The target was the bacterial small ribosomal subunit protein bS6: MRKYELICIIKTNLDMEGIEQVTQNISDNIVNMGGQILNVDKIGRKKLGYEIDKLRDGFFVVFNIELPENKVADLKRYLKLNEDVIRELTTVQEKVKVAS

The starting design was an 87-residue minibinder: DMIPRKILKKVVKMANDQIKKGDVSDEAVQNLKRKITKTLIKEAGLPKKVAVYLAVKILKFAFMGETAEEIEEYVKEFKKKYLAANQ

Backbone model:
């Protein structure tokens, strides 16, 4: 088990119910892989600083999760095959002490 | 200063340029993370844990489409908070 931050960009041609369903499906897949959902932050619709398939915006969701290290490849494969997820970034979560 | 302005602009540009090209395979992202981390350690003198943390945050914000100025501003604010907590 290791802590990860997963950033997903979801197609904005979905309505909010569709975005919720994609978000829930991602969460369910993580749990099915033996992981845990620590937090889900629906950032919302943002303009991209770059183009992806002619799209200039996307719906951003940030997942903070725990996942077995040997399941990260499976998670990335699932996200790559998900037609509603246009991009993902998975990074190991690090902690550094800072003042609030 | 914990991070010279020139070095900060360099690492932010490395991340934004690669992300804009769509070079975001798992291997490409890990290599970019290592390159930014190494630059922050060697050229800015950061402790390894801090350099890794900042590399991840720079990558995250570039991936989320933040401008170079927004990412640089985040790092400046992080520097203030980190120094205040760790003197």
């Amino acid at each position: 088990m290791r802590k990860y931050e997963l950033i997903c960009i979801i197609k904005t041609n979905l309505d909010m119910e569709g975005i919720e369903q994609v978000t829930q499906n991602i969460s369910d897949n993580i749990v099915n892989m033996g992981g845990q959902i620590l937090n889900v932050d629906k950032i919302g619709r943002k303009k991209l600083g770059y183009e992806i398939d002619k799209l200039r915006d996307g719906f951003f969701v940030v997942f903070n999760i725990e996942l077995p290290e040997n399941k990260v490849a499976d998670l990335k494969r699932y996200l790559k095959l998900n037609e509603d997820v246009i991009r993902e970034l998975t990074t190991v979560q690090e902690k550094v002490k800072v003042a609030s | 200063d914990m991070i010279p302005r020139k070095i900060l602009k360099k690492v932010v540009k490395m991340a934004n340029d690669q992300i804009k090209k769509g070079d975001v395979s798992d291997e490409a992202v890990q290599n970019l993370k290592r390159k930014i981390t190494k630059t922050l350690i060697k050229e800015a003198g950061l402790p390894k844990k801090v350099a890794v943390y900042l590399a991840v945050k720079i990558l995250k914000f570039a991936f989320m489409g933040e401008t170079a100025e927004e990412i640089e501003e985040y790092v400046k604010e992080f520097k203030k908070k980190y120094l205040a907590a760790n003197q």

The site spanned the target's strands and the loop at its C-terminal tail. Binder helix 3 lay across the strands, setting F63 and M64 against a hydrophobic surface that included target I7, I9, F60 and L89. Helix 4 followed the target's tail from V96 to A99, while helices 1 and 2 reached target R87 and K76, respectively. All structures and binding outcomes described here were computed, and none was measured. Each candidate was made from, and compared with, the best design so far, called the incumbent.

## Candidate 1: L59Y

With L59Y present, the binder's hold on the target was predicted to stay about the same. In helix 3, leucine had only grazed target L89, whereas tyrosine rested against it. Binder V29 lost its own contact with L89, however, so the ring may simply have traded one contact for another. The change was not kept.

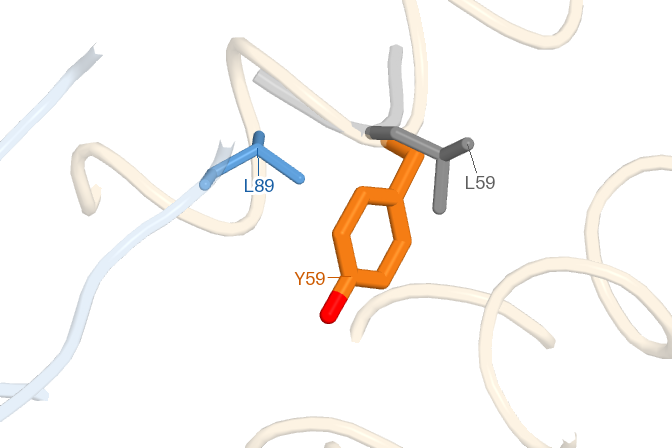
L59Y beside target L89, with the old side chain gray, the new one orange and target residues blue. Throughout, dashed lines are the polar contacts of just the one model drawn; the text goes by what most predictions agree on, which may be fewer bonds.

## Candidate 2: V52E and K60F

All told, the V52E and K60F variant was predicted to bind more weakly, and was dropped. In helix 3, position 52 gave up its packing on target E94. Position 60 exchanged a salt bridge to target E5 for wider hydrophobic contact with target I7, I43, F60 and V62, and the binder shifted. Losing the polar partner may have hurt, but neither change was tested alone.

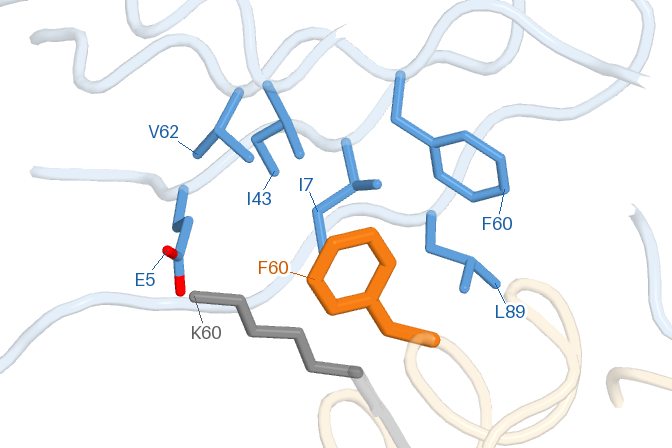
Binder K60F among target E5, I7, I43, F60 and V62.

## Candidate 3: K81F

Our calculations indicated that K81F disfavored complex formation, so lysine stayed. In helix 4, it had leaned on target A99 and shared a backbone hydrogen bond with it. The variant could not be placed reliably on the target, which left the result without a structural explanation.

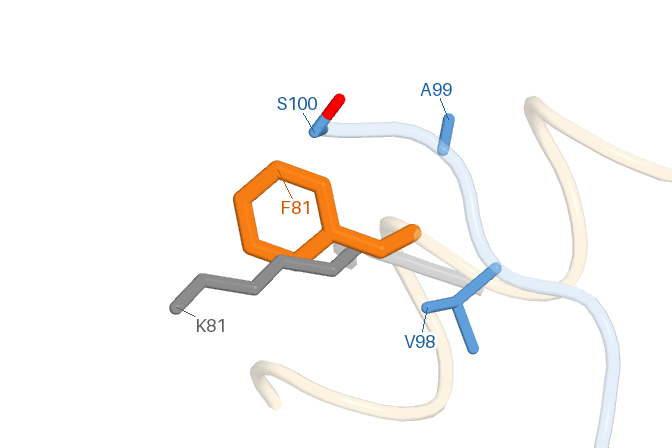
K81F near target V98, A99 and S100.

## Candidate 4: G65L

Swapped into the incumbent, G65L made little difference to predicted binding and was not kept. This loop glycine had skimmed target G49 and Y50, while leucine reached target L48 and F60. Binder I19 meanwhile lost its contacts with target Y50 and R87, perhaps cancelling the gain.

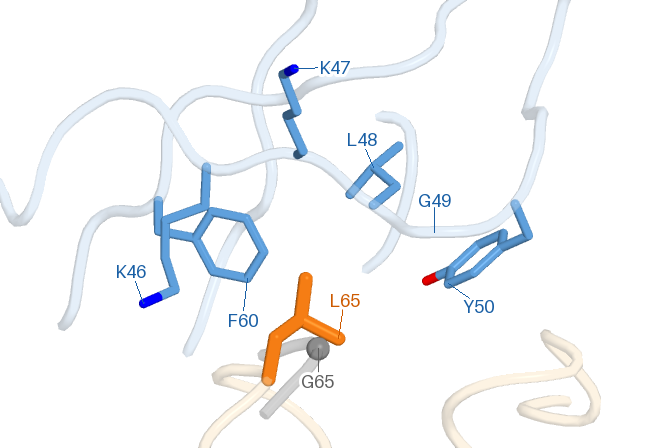
G65L near target L48, G49, Y50 and F60.

## Candidate 5: D26F

Predicted binding by the D26F variant far surpassed that of the incumbent, which it replaced. Aspartate in helix 2 had formed a salt bridge with target K76. Phenylalanine instead settled against target Y4, V72 and T90, and binder K33 gained a salt bridge to target E94. Exposed charge pairs compete with water, so covering this largely nonpolar patch was probably worth more than the original bridge.

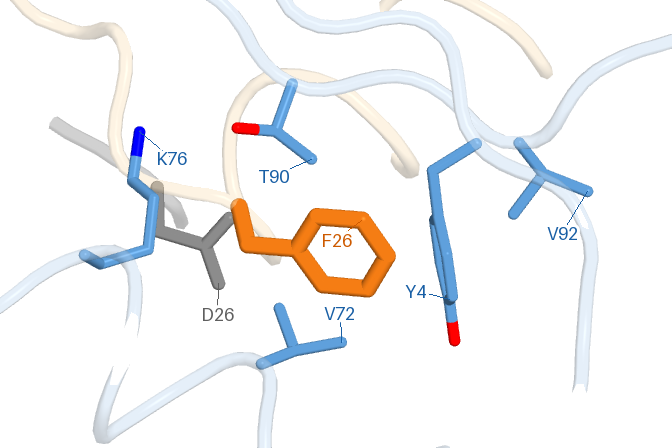
D26F among target Y4, V72, K76, T90 and V92.

## Candidate 6: M64F

With M64F present, the binder's hold was predicted to loosen sharply, and methionine stayed. Both side chains at this helix 3 position touched target I7 and F60, but the ring exchanged target I43 for K46 and V62. These contacts did not explain so large a loss, although a rigid ring may have fitted less easily than flexible methionine.

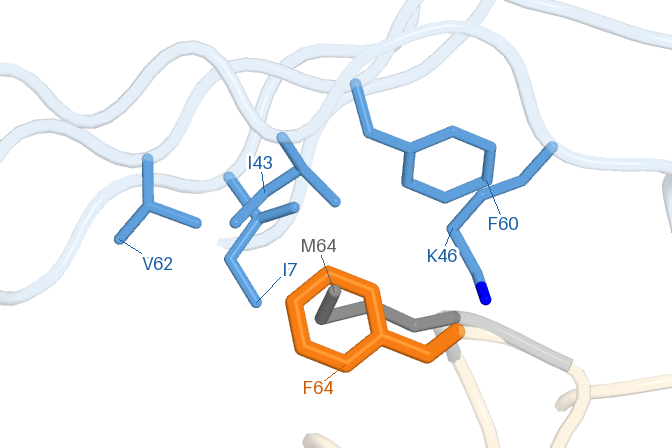
M64F among target I7, I43, K46, F60 and V62.

## Candidate 7: K81E

Overall, the K81E variant was modelled to bind much like the incumbent and was set aside. Packing against target A99 disappeared, but the backbone hydrogen bond survived. Such a bond needs no particular side chain, which may explain why reversing the charge mattered little.

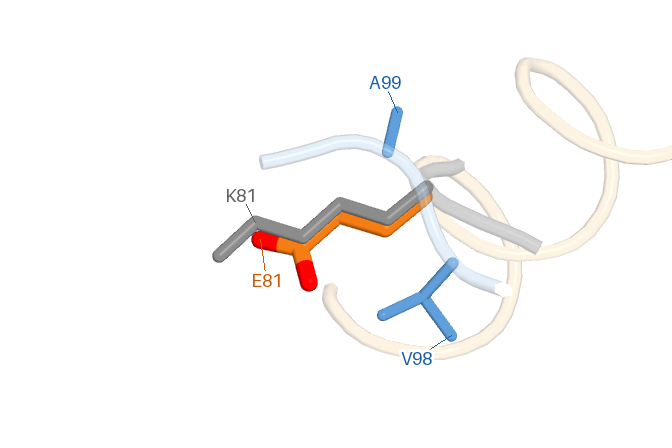
K81E beside target V98 and A99.

## Candidate 8: K60Q

Our calculations indicated that K60Q favored complex formation, and it was carried forward. Glutamine replaced the salt bridge to target E5 with hydrogen bonds to E5 and T91, while still resting on target I7. Binder K57 took over the bridge, though binder M64 lost touch with target I43. The neutral amide apparently extended the polar network without leaving E5 unpaired.

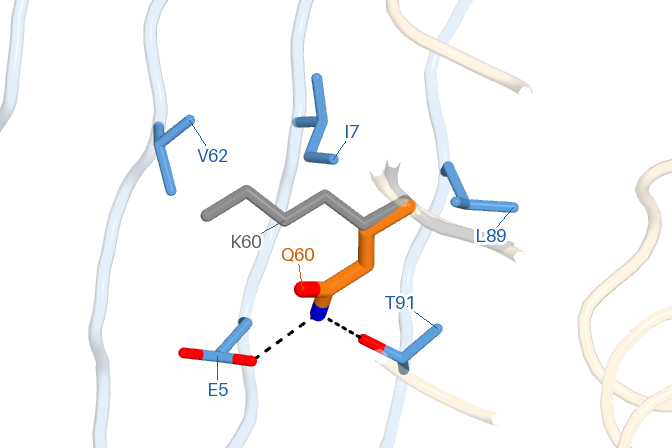
K60Q among target E5, I7 and T91.

## Candidate 9: F26D

Swapped into the incumbent, the reversion F26D greatly impaired predicted binding and was rejected. Aspartate recovered its bridge to target K76, but abandoned target Y4, V72, T90 and V92 and sat near the like charge of target E88. Binder K33 also lost its bridge. This supported the ring's value in a second background.

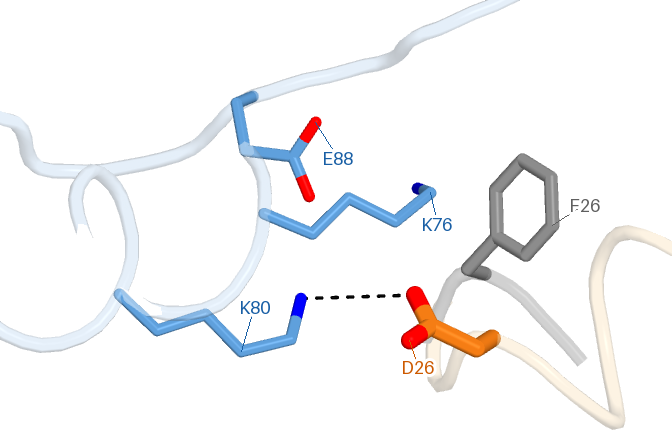
F26D near target K76, K80 and E88, with the old binder laid onto the new pose.

## Candidate 10: A68L

Computed binding by the A68L variant resembled that of the incumbent, which stood. Neither residue at this helix 4 position made lasting contact with the target, so the added bulk presumably had nothing there to cover.

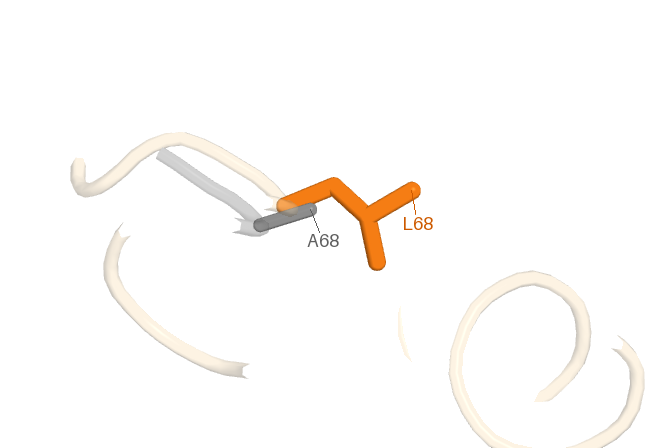
A68L, with no target residue close enough to be drawn.

## Candidate 11: Q60S

Once Q60S was present, the binder's hold was expected to loosen, so glutamine stayed. Serine kept the hydrogen bond to target E5 but lost the bond to target T91 and the packing on I7. Binder V56 also parted from T91. The position seemed to need reach as well as polarity.

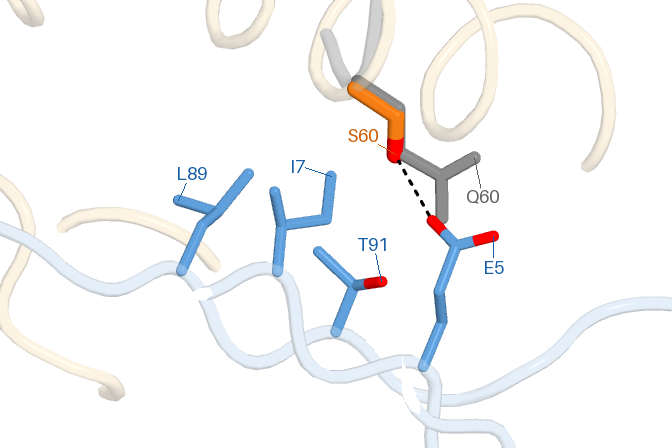
Q60S among target E5, I7, L89 and T91.

## Candidate 12: F26G and M64V

All told, the F26G and M64V variant was predicted to bind far more weakly, and was discarded. Glycine left the patch around target Y4 uncovered, while valine still touched target I7 and F60. The missing ring was a plausible cause, but position 64 had also been sensitive, and the two effects could not be separated.

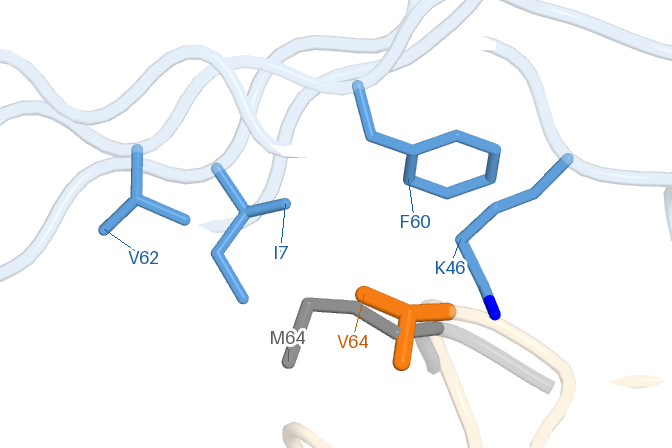
M64V among target I7, K46, F60 and V62.

## Candidate 13: Y53A

Our calculations indicated that Y53A strongly disfavored complex formation, so tyrosine stayed. From helix 3, its ring had lain along target E94, K95 and V96. Alanine reached only V96, and binder K33 stopped packing against E94. A broad side chain probably helped secure the beginning of the target's tail.

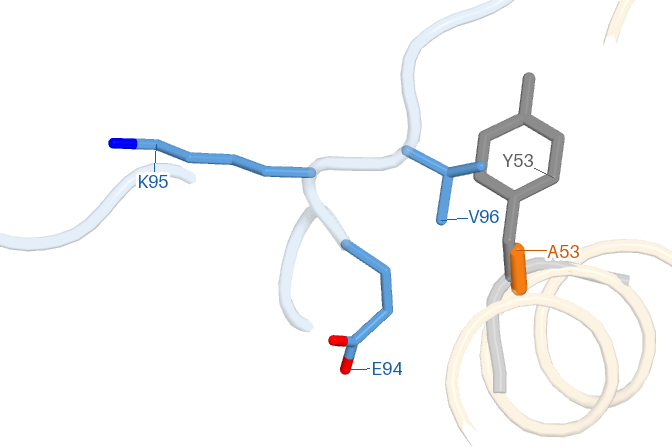
Y53A beside target E94, K95 and V96.

## Candidate 14: V24L and L59I

Swapped into the incumbent together, V24L and L59I boosted predicted binding, and both were kept. The loop valine had only brushed target K76 and R87 through L89, whereas leucine at 24 made a backbone hydrogen bond to K76. Isoleucine at 59 turned a glancing contact with target L89 into steady packing. Either modest reshaping, or both, could have supplied the gain.

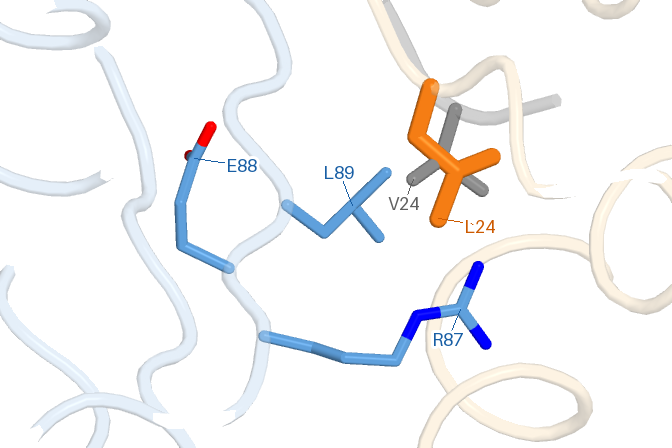
V24L near target R87, E88 and L89.

## Candidate 15: Y82E and A85W

Modelled binding by the Y82E and A85W variant trailed that of the incumbent, and neither change was kept. In helix 4, glutamate settled on target V98, which tyrosine had only skimmed. Tryptophan touched the same target residues as alanine, K97 through A99. Binder N86 lost its hydrogen bond to the K97 backbone, suggesting that the pair disturbed the fit along the tail.

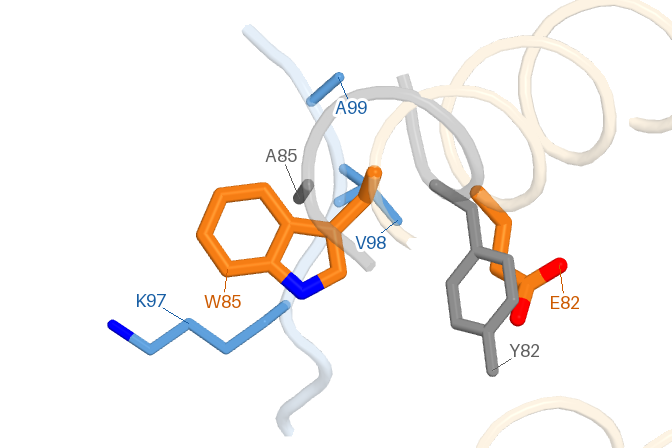
Y82E and A85W beside target K97, V98 and A99, with the old binder laid onto the new pose.

## Candidate 16: A84L

With A84L present, the binder's predicted hold was essentially unchanged, and alanine stayed. Leucine in helix 4 made fuller contact with target A99, as did binder K81. Extra packing so near the target's chain end apparently added little.

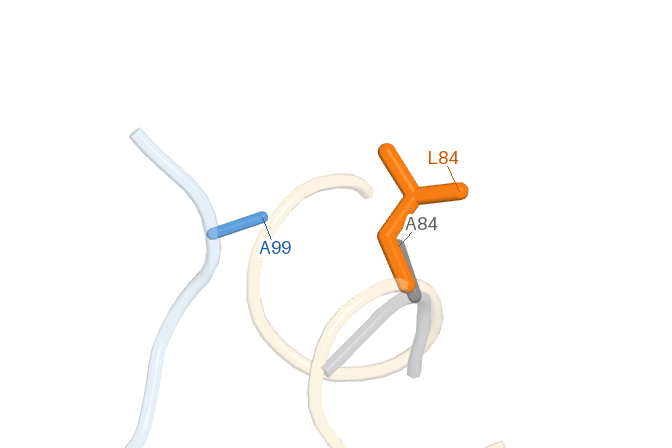
A84L beside target A99.

## Candidate 17: K81F

Overall, K81F in this incumbent was predicted to make no real difference, and it was not kept. Phenylalanine preserved the backbone hydrogen bond to target A99 and added packing there. The same change had fared worse in the starting design, with an uncertain structure, so its effect may have depended on the rest of the interface.

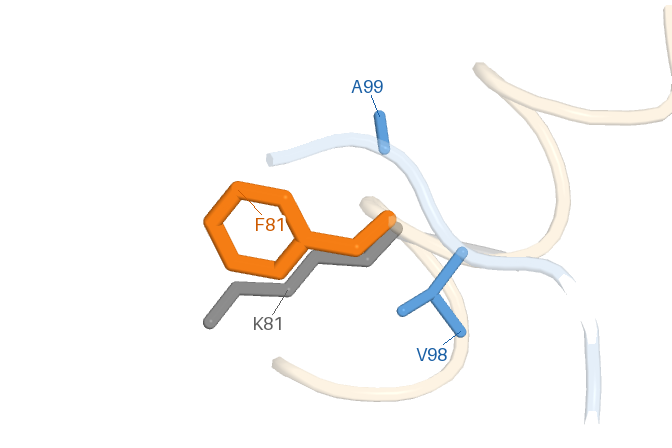
K81F beside target V98 and A99.

## The final design and its interface

The best design was candidate 14: DMIPRKILKKVVKMANDQIKKGDLSFEAVQNLKRKITKTLIKEAGLPKKVAVYLAVKIIQFAFMGETAEEIEEYVKEFKKKYLAANQ

It carried V24L, D26F, L59I and K60Q. Its predicted binding was far better than that of the starting design, and its interface was modelled with confidence.

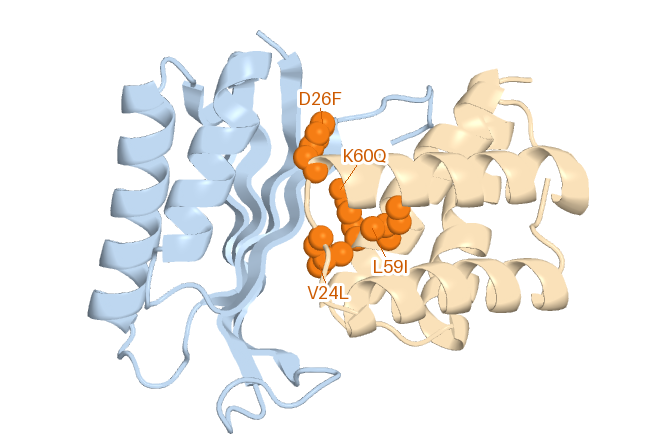
The final complex, with the target pale blue, the binder pale orange and the side chains that differ from the start as orange spheres.

The predictions favored aromatic side chains at two binder positions above all: phenylalanine at 26, over target Y4, V72, T90 and V92, and tyrosine at 53, along target E94 through V96. At 60 they favored glutamine, polar and long enough to join target E5 and T91. They preferred methionine at 64 and, as a pair, leucine at 24 and isoleucine at 59. Binder F63 on the strands, F78 on the tail and the salt bridges from K33, K57 and E66 also formed part of the modelled interface, though none was varied.

The predictions argued against removing the ring at 26 or 53, shortening 60 to serine, placing phenylalanine at 64, and combining V52E with K60F or Y82E with A85W. Extra hydrophobic bulk at 65, 68, 81 or 84 brought no predicted benefit.